# Designing a nanobody against a Eubacteriales phage protein

The target is a phage protein from Eubacteriales, possibly one domain of a longer chain. The binder is a nanobody, which meets its target mainly through three loops, CDR1, CDR2 and CDR3. Residues are counted straight along each chain.

Target sequence: MKYNKSEIMKSAWEMVRKIKCSMSRALKEAWAEAKIKAMKSIKFVDGMEITSPNGFTRILNRWTKYDRDRVYINGGSRKGDGYVELNTGRAHLNGTLVYQEQIAEMILNMDFGA

Starting nanobody: QVQLVESGGGLVQAGGSLRLSCAASGFTSSLRGAGWYRQAPGKEREFVAAINWNNGNTYYADSVKGRFTISRDNAKNTVYLQMNSLKPEDTAVYYCAVKTGLTSLAEEEFDYWGQGTQVTVSS

Backbone model:
Amino acid sequence: MKYNKSEIMKSAWEMVRKIKCSMSRALKEAWAEAKIKAMKSIKFVDGMEITSPNGFTRILNRWTKYDRDRVYINGGSRKGDGYVELNTGRAHLNGTLVYQEQIAEMILNMDFGA
Amino acid sequence: QVQLVESGGGLVQAGGSLRLSCAASGFTSSLRGAGWYRQAPGKEREFVAAINWNNGNTYYADSVKGRFTISRDNAKNTVYLQMNSLKPEDTAVYYCAVKTGLTSLAEEEFDYWGQGTQVTVSS
Repeated sequence: MKYNKSEIMKSAWEMVRKIKCSMSRALKEAWAEAKIKAMKSIKFVDGMEITSPNGFTRILNRWTKYDRDRVYINGGSRKGDGYVELNTGRAHLNGTLVYQEQIAEMILNMDFGA
Repeated sequence: QVQLVESGGGLVQAGGSLRLSCAASGFTSSLRGAGWYRQAPGKEREFVAAINWNNGNTYYADSVKGRFTISRDNAKNTVYLQMNSLKPEDTAVYYCAVKTGLTSLAEEEFDYWGQGTQVTVSS
């Protein structure tokens, strides 16, 4: 996957200017955003591994029953990290950790077929 | 400053159509998502539709599937809700909401909300 470093740097400087965060934090956020947006070119496959921008690897399992279509985030703790409901675009996470939110957003950006 | 300007609400007969618009401005970053919620008197606000700004994926409440269509215009930072086959039970204040790319560890919910536009469907 190739990234536009110029756009990433532009986004980071906008954050520094507007939010007044450090450049280090702005770059981290800009790179995370770029990696999440790139997921639109990745087709979902049941059982696939996913790695959050901050380095956590998890396994995605899709479960579909009647009015529910969910992608569970597995491969971490025994309780799991939660799931994304594809029918609503909502994440139902077992916590508020950065990687959990990043993985949920990556799932929502994936290609599940037009 | 961030502004959401809703339009397109009004009074319509059952079976009719309306198109809501929500123009978003004043953002320092790109949108990540947009959506519509509604609230009828005496009820909790409920989800209607949402769109992922990056890939265009759409999401609908079961009560509106097949009748409502959410869409976006990236160049105008505008989200639309085309409402067809309207029913009296669709009567509510409709709120647009957006999520930006600068949201920290915030909820999966939207970051900014409009003031709402009234939709009234007469029988």

Everything below, structures and changes in binding alike, is a computational model's prediction; none of it has been observed in an experiment.

## The site and the starting contacts

The target offers a mostly helical surface, with M15, K18 and K37 on helices and L108 and N109 near the C-terminus. A short stretch, N87 to G89, lies alongside.

CDR2 supplies most of the starting contacts. N52 and N55 hydrogen-bond to the L108–N109 region, N54 bonds to K37's backbone and to N109, and Y59 covers N87, T88 and G89. In CDR1, T28 rests on K18, S30 bonds to K37, and R32 pairs with the acidic E105. In CDR3, L102 sits against M15.

## CDR2 and the middle of CDR3

The first variant combines N54→E in CDR2 with L102→M in CDR3. If I had to sum up the pair in a word, it'd be worse, and by a large predicted margin. The parent's N54 bonds to K37 and N109, while L102 touches M15; the model finds no settled placement for either replacement. An acid near K37 sounds attractive, but it gives up asparagine's small, neutral amide, which may matter more here. The parent stays as it was.

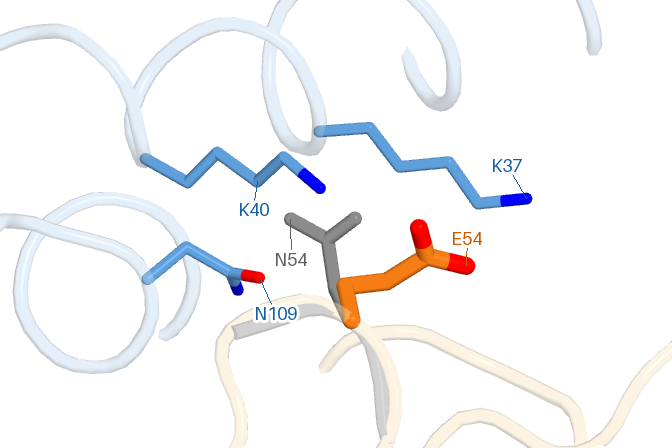
Close-up of N54→E near target residues K37, K40 and N109, with the old side chain gray, the new one orange and the target's residues blue. Dashes in these pictures mark polar contacts in a single prediction; the text follows the consensus of the predictions, so the two can differ.

The next variant makes L102→F and S104→R, both in CDR3. Predicted binding to the target rises, so this becomes the parent. L102 had rested on M15; after a shift in the pose, F102 lies against E33 and I36. The larger aromatic ring probably offers more surface to the helices. R104 makes only marginal contact with E101, so its share is unclear.

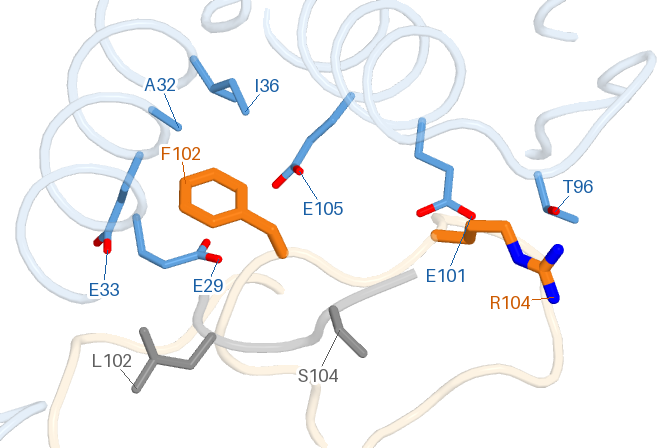
Close-up of L102→F and S104→R, with target residues including E33, I36 and E101.

Now take N52→H in CDR2 with F102→L in CDR3. If you make both in this binder, predicted binding goes down, and far down. The parent's F102 covers E33 and I36, whereas N52 is only just within reach of L108 and N109. Neither new side chain gets a dependable position. Losing the aromatic ring is a plausible cause, though the histidine could also contribute. The parent is kept.

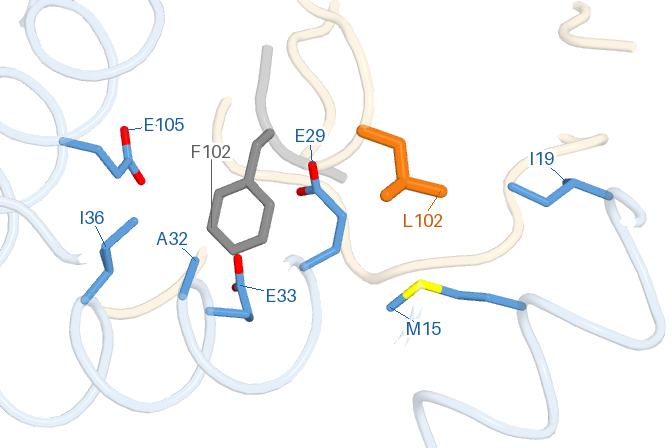
Close-up of F102→L, with target residues including M15, E33 and I36.

Another variant pairs N52→Y with R104→P. Per the model, the two together probably lower affinity for the target, by a wide margin. N52 and R104 both start with light contacts, to L108–N109 and E101 respectively, and the model cannot place their replacements reliably. Tyrosine is much bulkier than asparagine, and proline is rigid and uncharged; either could disturb its loop. The parent is unchanged.

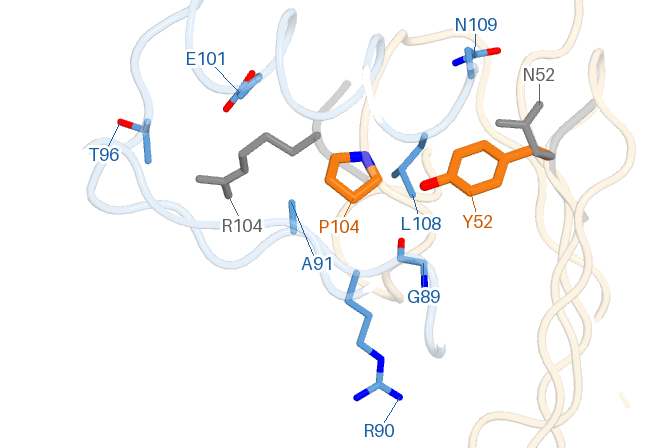
Close-up of R104→P and N52→Y, with target residues including E101, L108 and N109.

## CDR1 opposite E105

R32→E in CDR1 is tried with L105→M in CDR3. Where both are made, this binder's predicted affinity slips badly. R32 forms a salt bridge with the target's E105, and the binder's own L105 brushes that same residue. The variant has no trustworthy pose, but putting an acid where a base had faced E105 would be expected to swap attraction for repulsion. The parent carries on.

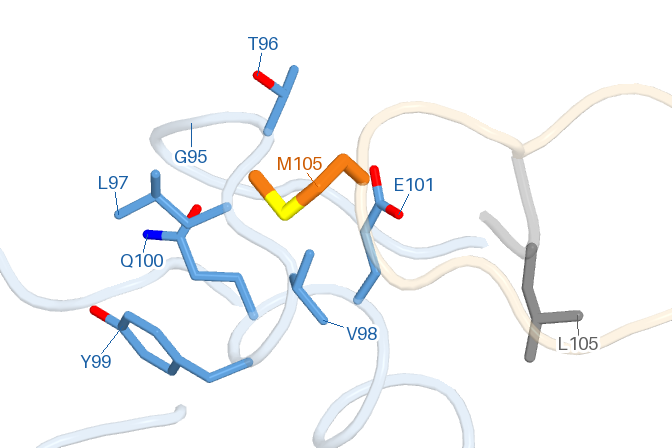
Close-up of L105→M, with target residues including T96, Y99 and E101.

## The asparagines and tyrosine of CDR2

N52→G and N54→Y come next, both in CDR2. The pair leaves a much weaker binder by prediction. The parent's N54 side chain bonds to K37's backbone and to N109, its own backbone bonds to K40, and it packs against both lysines. Tyrosine keeps none of this with confidence. Its bulk may not fit where a small amide did, while glycine removes N52's side chain altogether. The parent remains.

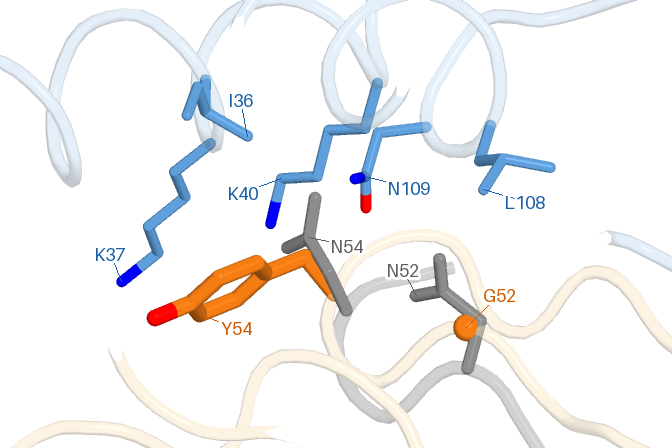
Close-up of N54→Y and N52→G, with target residues including K37, K40 and N109.

N54→L is then joined to Y59→N. If I had to sum up the two in a word, it'd be worse, again by a large predicted margin. Leucine cannot make the side-chain hydrogen bonds that N54 makes to K37 and N109. Asparagine at 59 gives up the aromatic ring that covers T88 and G89. Either loss could matter, and the variant has no clear pose to separate them. The parent holds.

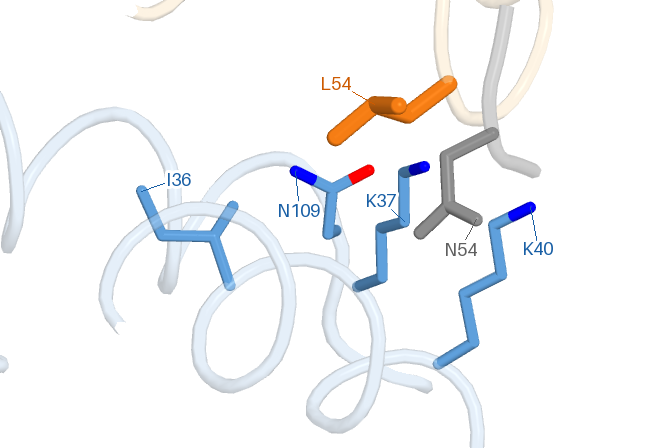
Close-up of N54→L, with target residues K37, K40 and N109 among those drawn.

N55→K in CDR2 and F102→H in CDR3 form another variant. Predicted binding to the target drops steeply with both in place. N55 had bonded to L108's backbone and F102 had covered E33 and I36; neither contact is reliably replaced. Histidine is smaller and more polar than phenylalanine, so it probably covers the helices less well, while lysine is longer and charged. The parent stands.

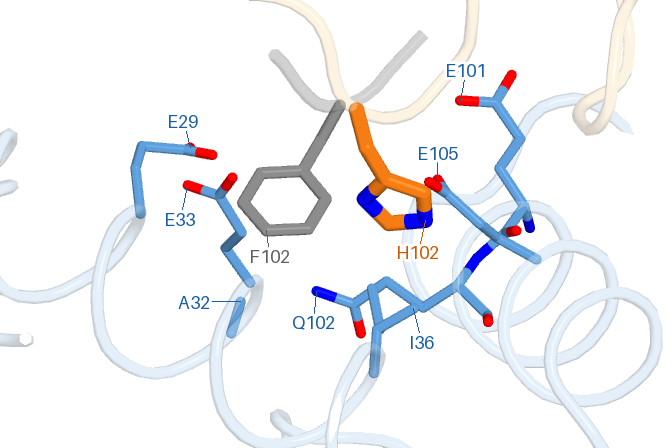
Close-up of F102→H, with target residues including E29, E33 and I36.

## CDR1 and CDR3 together

A triple variant makes R32→S, R104→L and L105→K. If you make all three, predicted binding goes down by a large margin. Serine cannot form R32's salt bridge with E105, which is the clearest loss. R104 and L105 had only slight contacts, with E101 and E105. The lysine at 105 might have been expected to suit nearby acids, yet no firm pose emerges. The parent is retained.

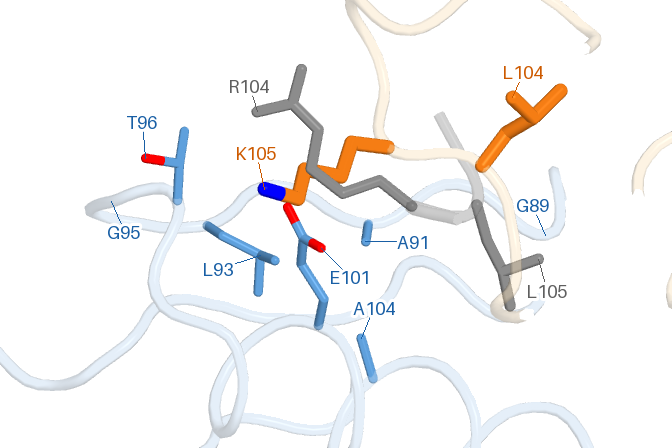
Close-up of R104→L and L105→K, with target residues including L93, T96 and E101.

## CDR2 in a different pose

N52→Y returns, this time with N55→V. Per the model, the pair probably lowers affinity for the target, plainly rather than drastically. The binder settles differently: Y52 packs against L93, T96 and E101 and bonds to T96's backbone, while V55 reaches A91, A104 and E105. These contacts are new, but N55's bond to L108 is gone. The new arrangement evidently doesn't compensate in the model, and the contacts alone don't show why. The parent is kept.

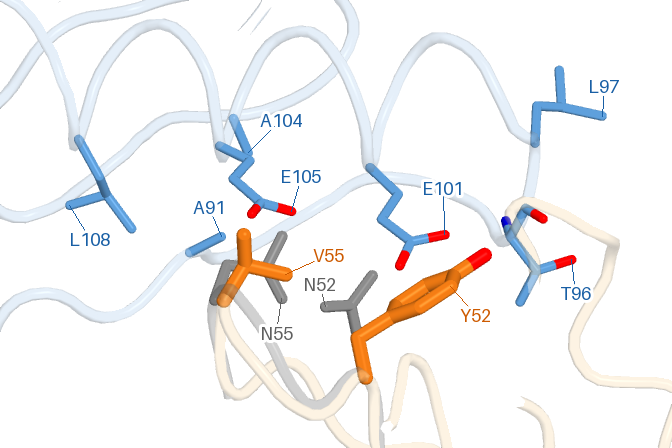
Close-up of N55→V and N52→Y, with target residues including A91, T96, E101 and E105.

## Position 32 with position 54

R32→K is combined with N54→L. Where both are made, this binder's predicted affinity falls far. Lysine keeps the positive charge that faces E105, so charge loss at 32 is an unlikely explanation. Leucine again lacks the amide that reaches K37 and N109, which makes it the likelier problem, although the model offers no stable pose to confirm this. The parent is unchanged.

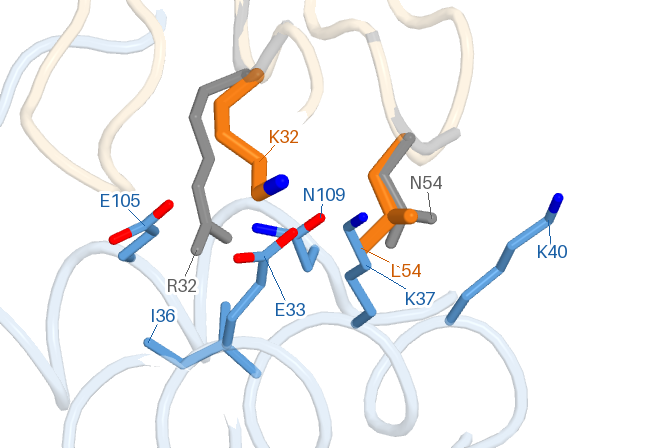
Close-up of N54→L and R32→K, with target residues including K37, E105 and N109.

## CDR3 against the first helix

G101→L and E107→S are both in CDR3. Together they leave a stronger binder by prediction, and they are carried into the parent. Neither original residue had a steady contact. L101 now packs against S11 and M15, a sensible place for a greasy side chain, while S107 only grazes R90. The pose shifts too: S29 bonds to E14 through both backbone and side chain, N52 bonds to L108's backbone, and R32 exchanges E105 for E33.

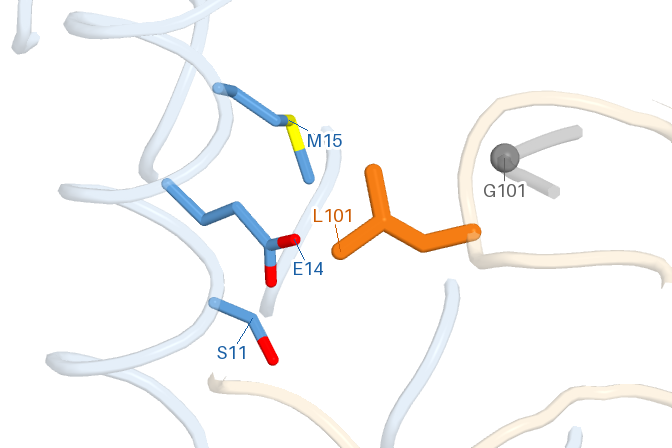
Close-up of G101→L beside target residues S11, E14 and M15.

## N55 and its neighbours at the C-terminus

Next come N55→I, F102→G and S107→G. If I had to sum up the three in a word, it'd be worse, with a large predicted loss. The parent's N55 bonds to the backbone of L108 and N109, and F102 now covers M15, K18 and I19. Isoleucine has no polar group for the first job, and glycine has no side chain for the second. The variant lacks a convincing pose, and the parent stays.

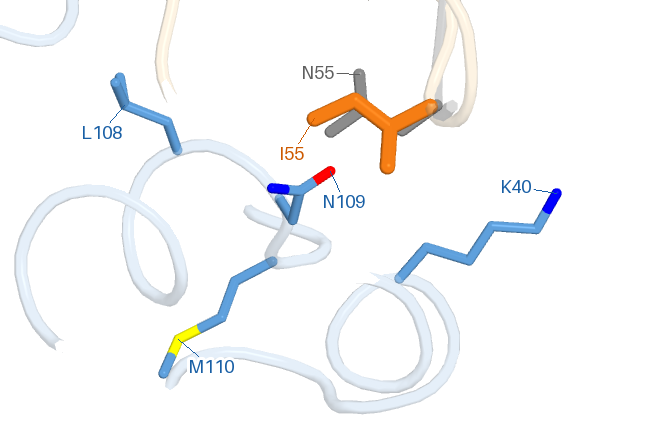
Close-up of N55→I, with target residues K40, L108, N109 and M110.

N55→K is tried again, now with E108→Q in CDR3. Predicted binding to the target drops sharply. The parent's E108 forms a salt bridge with R90, which neutral glutamine cannot do. At 55, a long charged chain replaces the compact amide that bonds near L108 and N109. Both are reasonable suspects, and nothing here separates them. The parent is retained.

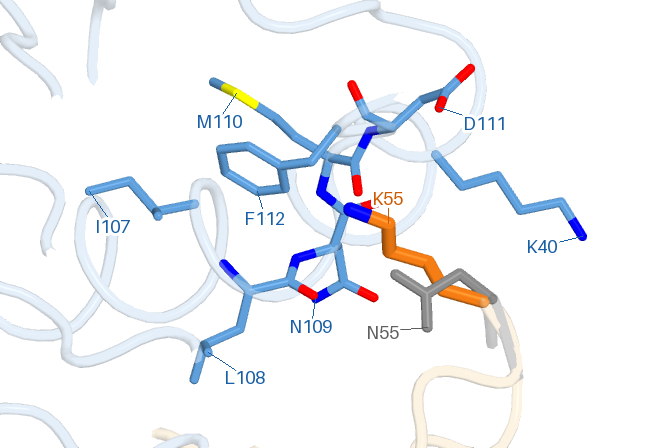
Close-up of N55→K, with target residues including L108, N109 and D111.

N55→Q follows, with L101→I and S107→T. If you make all three, predicted binding goes down by a wide margin. Glutamine keeps asparagine's amide but on a longer chain, so the right chemistry may not be enough if the length is wrong. Isoleucine is still greasy but differently shaped from the leucine that meets S11 and M15, so it may share the blame. The parent carries on.

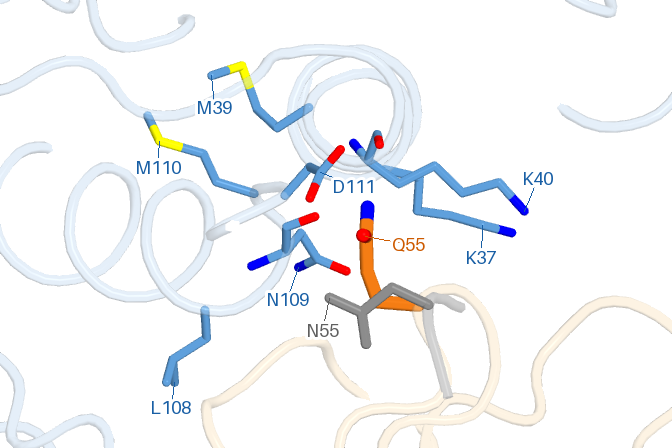
Close-up of N55→Q, with target residues including K40, L108 and N109.

## Position 32 and the far side of CDR3

The next variant makes R32→K, A106→T and S107→R. Per the model, the three together probably boost affinity for the target, and they join the parent. The contacts don't explain it. K32 merely nears E33, where R32 had a salt bridge; T106 loses A106's contacts with A91 and E105; R107 touches nothing steadily. N54 does gain packing against K40, but E108 no longer packs on R90.

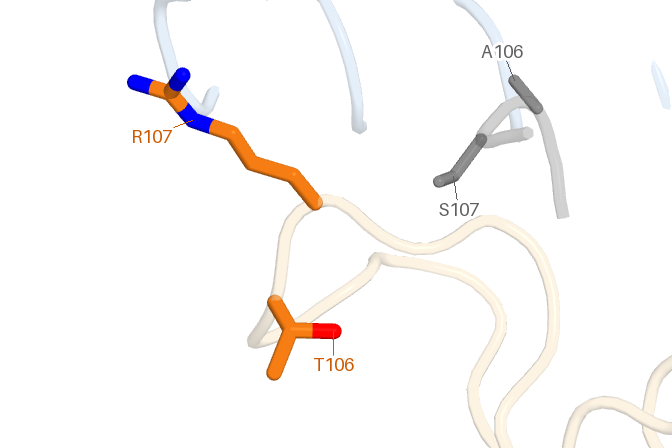
Close-up of A106→T and S107→R, with no target residue close enough to be drawn.

Finally, K32→R is paired with K99→R in CDR3. Where both are made, this binder's predicted affinity falls heavily. On paper the arginines do well: R32 bridges to E33 and R99 to E105. But the pose shifts, and T28 and S29 lose their hydrogen bonds to E14. Those losses may outweigh the new charge pairs. The parent is therefore the final design.

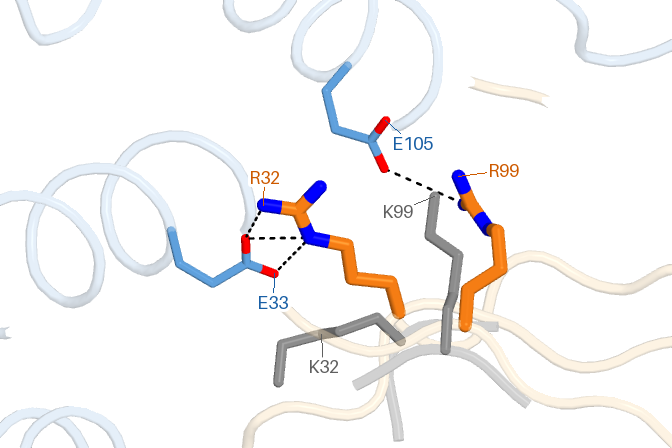
Close-up of K32→R and K99→R with target residues E33 and E105.

## The final design

Compared with the start, it carries R32→K, G101→L, L102→F, S104→R, A106→T and E107→R. It is predicted to bind far better, with moderate confidence in its interface.

Final nanobody: QVQLVESGGGLVQAGGSLRLSCAASGFTSSLKGAGWYRQAPGKEREFVAAINWNNGNTYYADSVKGRFTISRDNAKNTVYLQMNSLKPEDTAVYYCAVKTLFTRLTREEFDYWGQGTQVTVSS

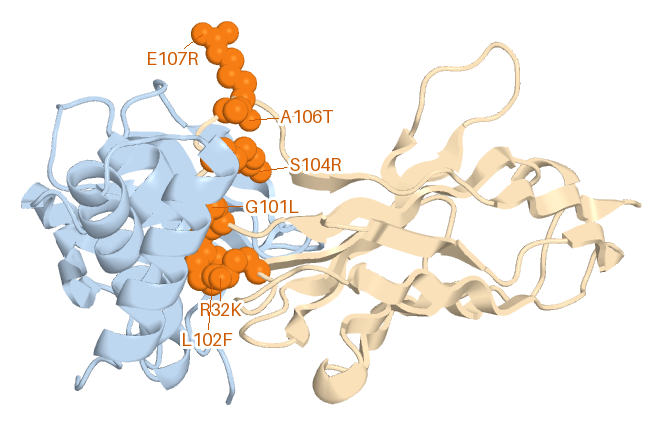
The whole final complex, with the target pale blue, the binder pale orange and the side chains that differ from the start as orange spheres.

## What this target wants from a binder

The predictions favor keeping CDR2's asparagines. N52 and N55 serve L108 and N109, while N54 links K37, K40 and N109. Every replacement tried at these positions came out worse, whether larger, greasy, charged or, at N55, merely longer. Each came with a companion change, so the pattern is suggestive rather than proven. Y59's aromatic ring, over T88 and G89, also looks worth keeping.

In CDR3, the predictions favor greasy side chains facing the helices: leucine at 101 against M15, and phenylalanine at 102 rather than leucine, histidine or glycine. L105, which ends up against I19 and E29, is best left alone.

In CDR1, T28 and S29 should stay free to bond with E14. Position 32 faces acids, so glutamate is a poor prospect there, but a stronger salt bridge is no guarantee of better binding: lysine sits in the final design with only a loose contact. Judge a new charge pair by whether the rest of the interface survives it.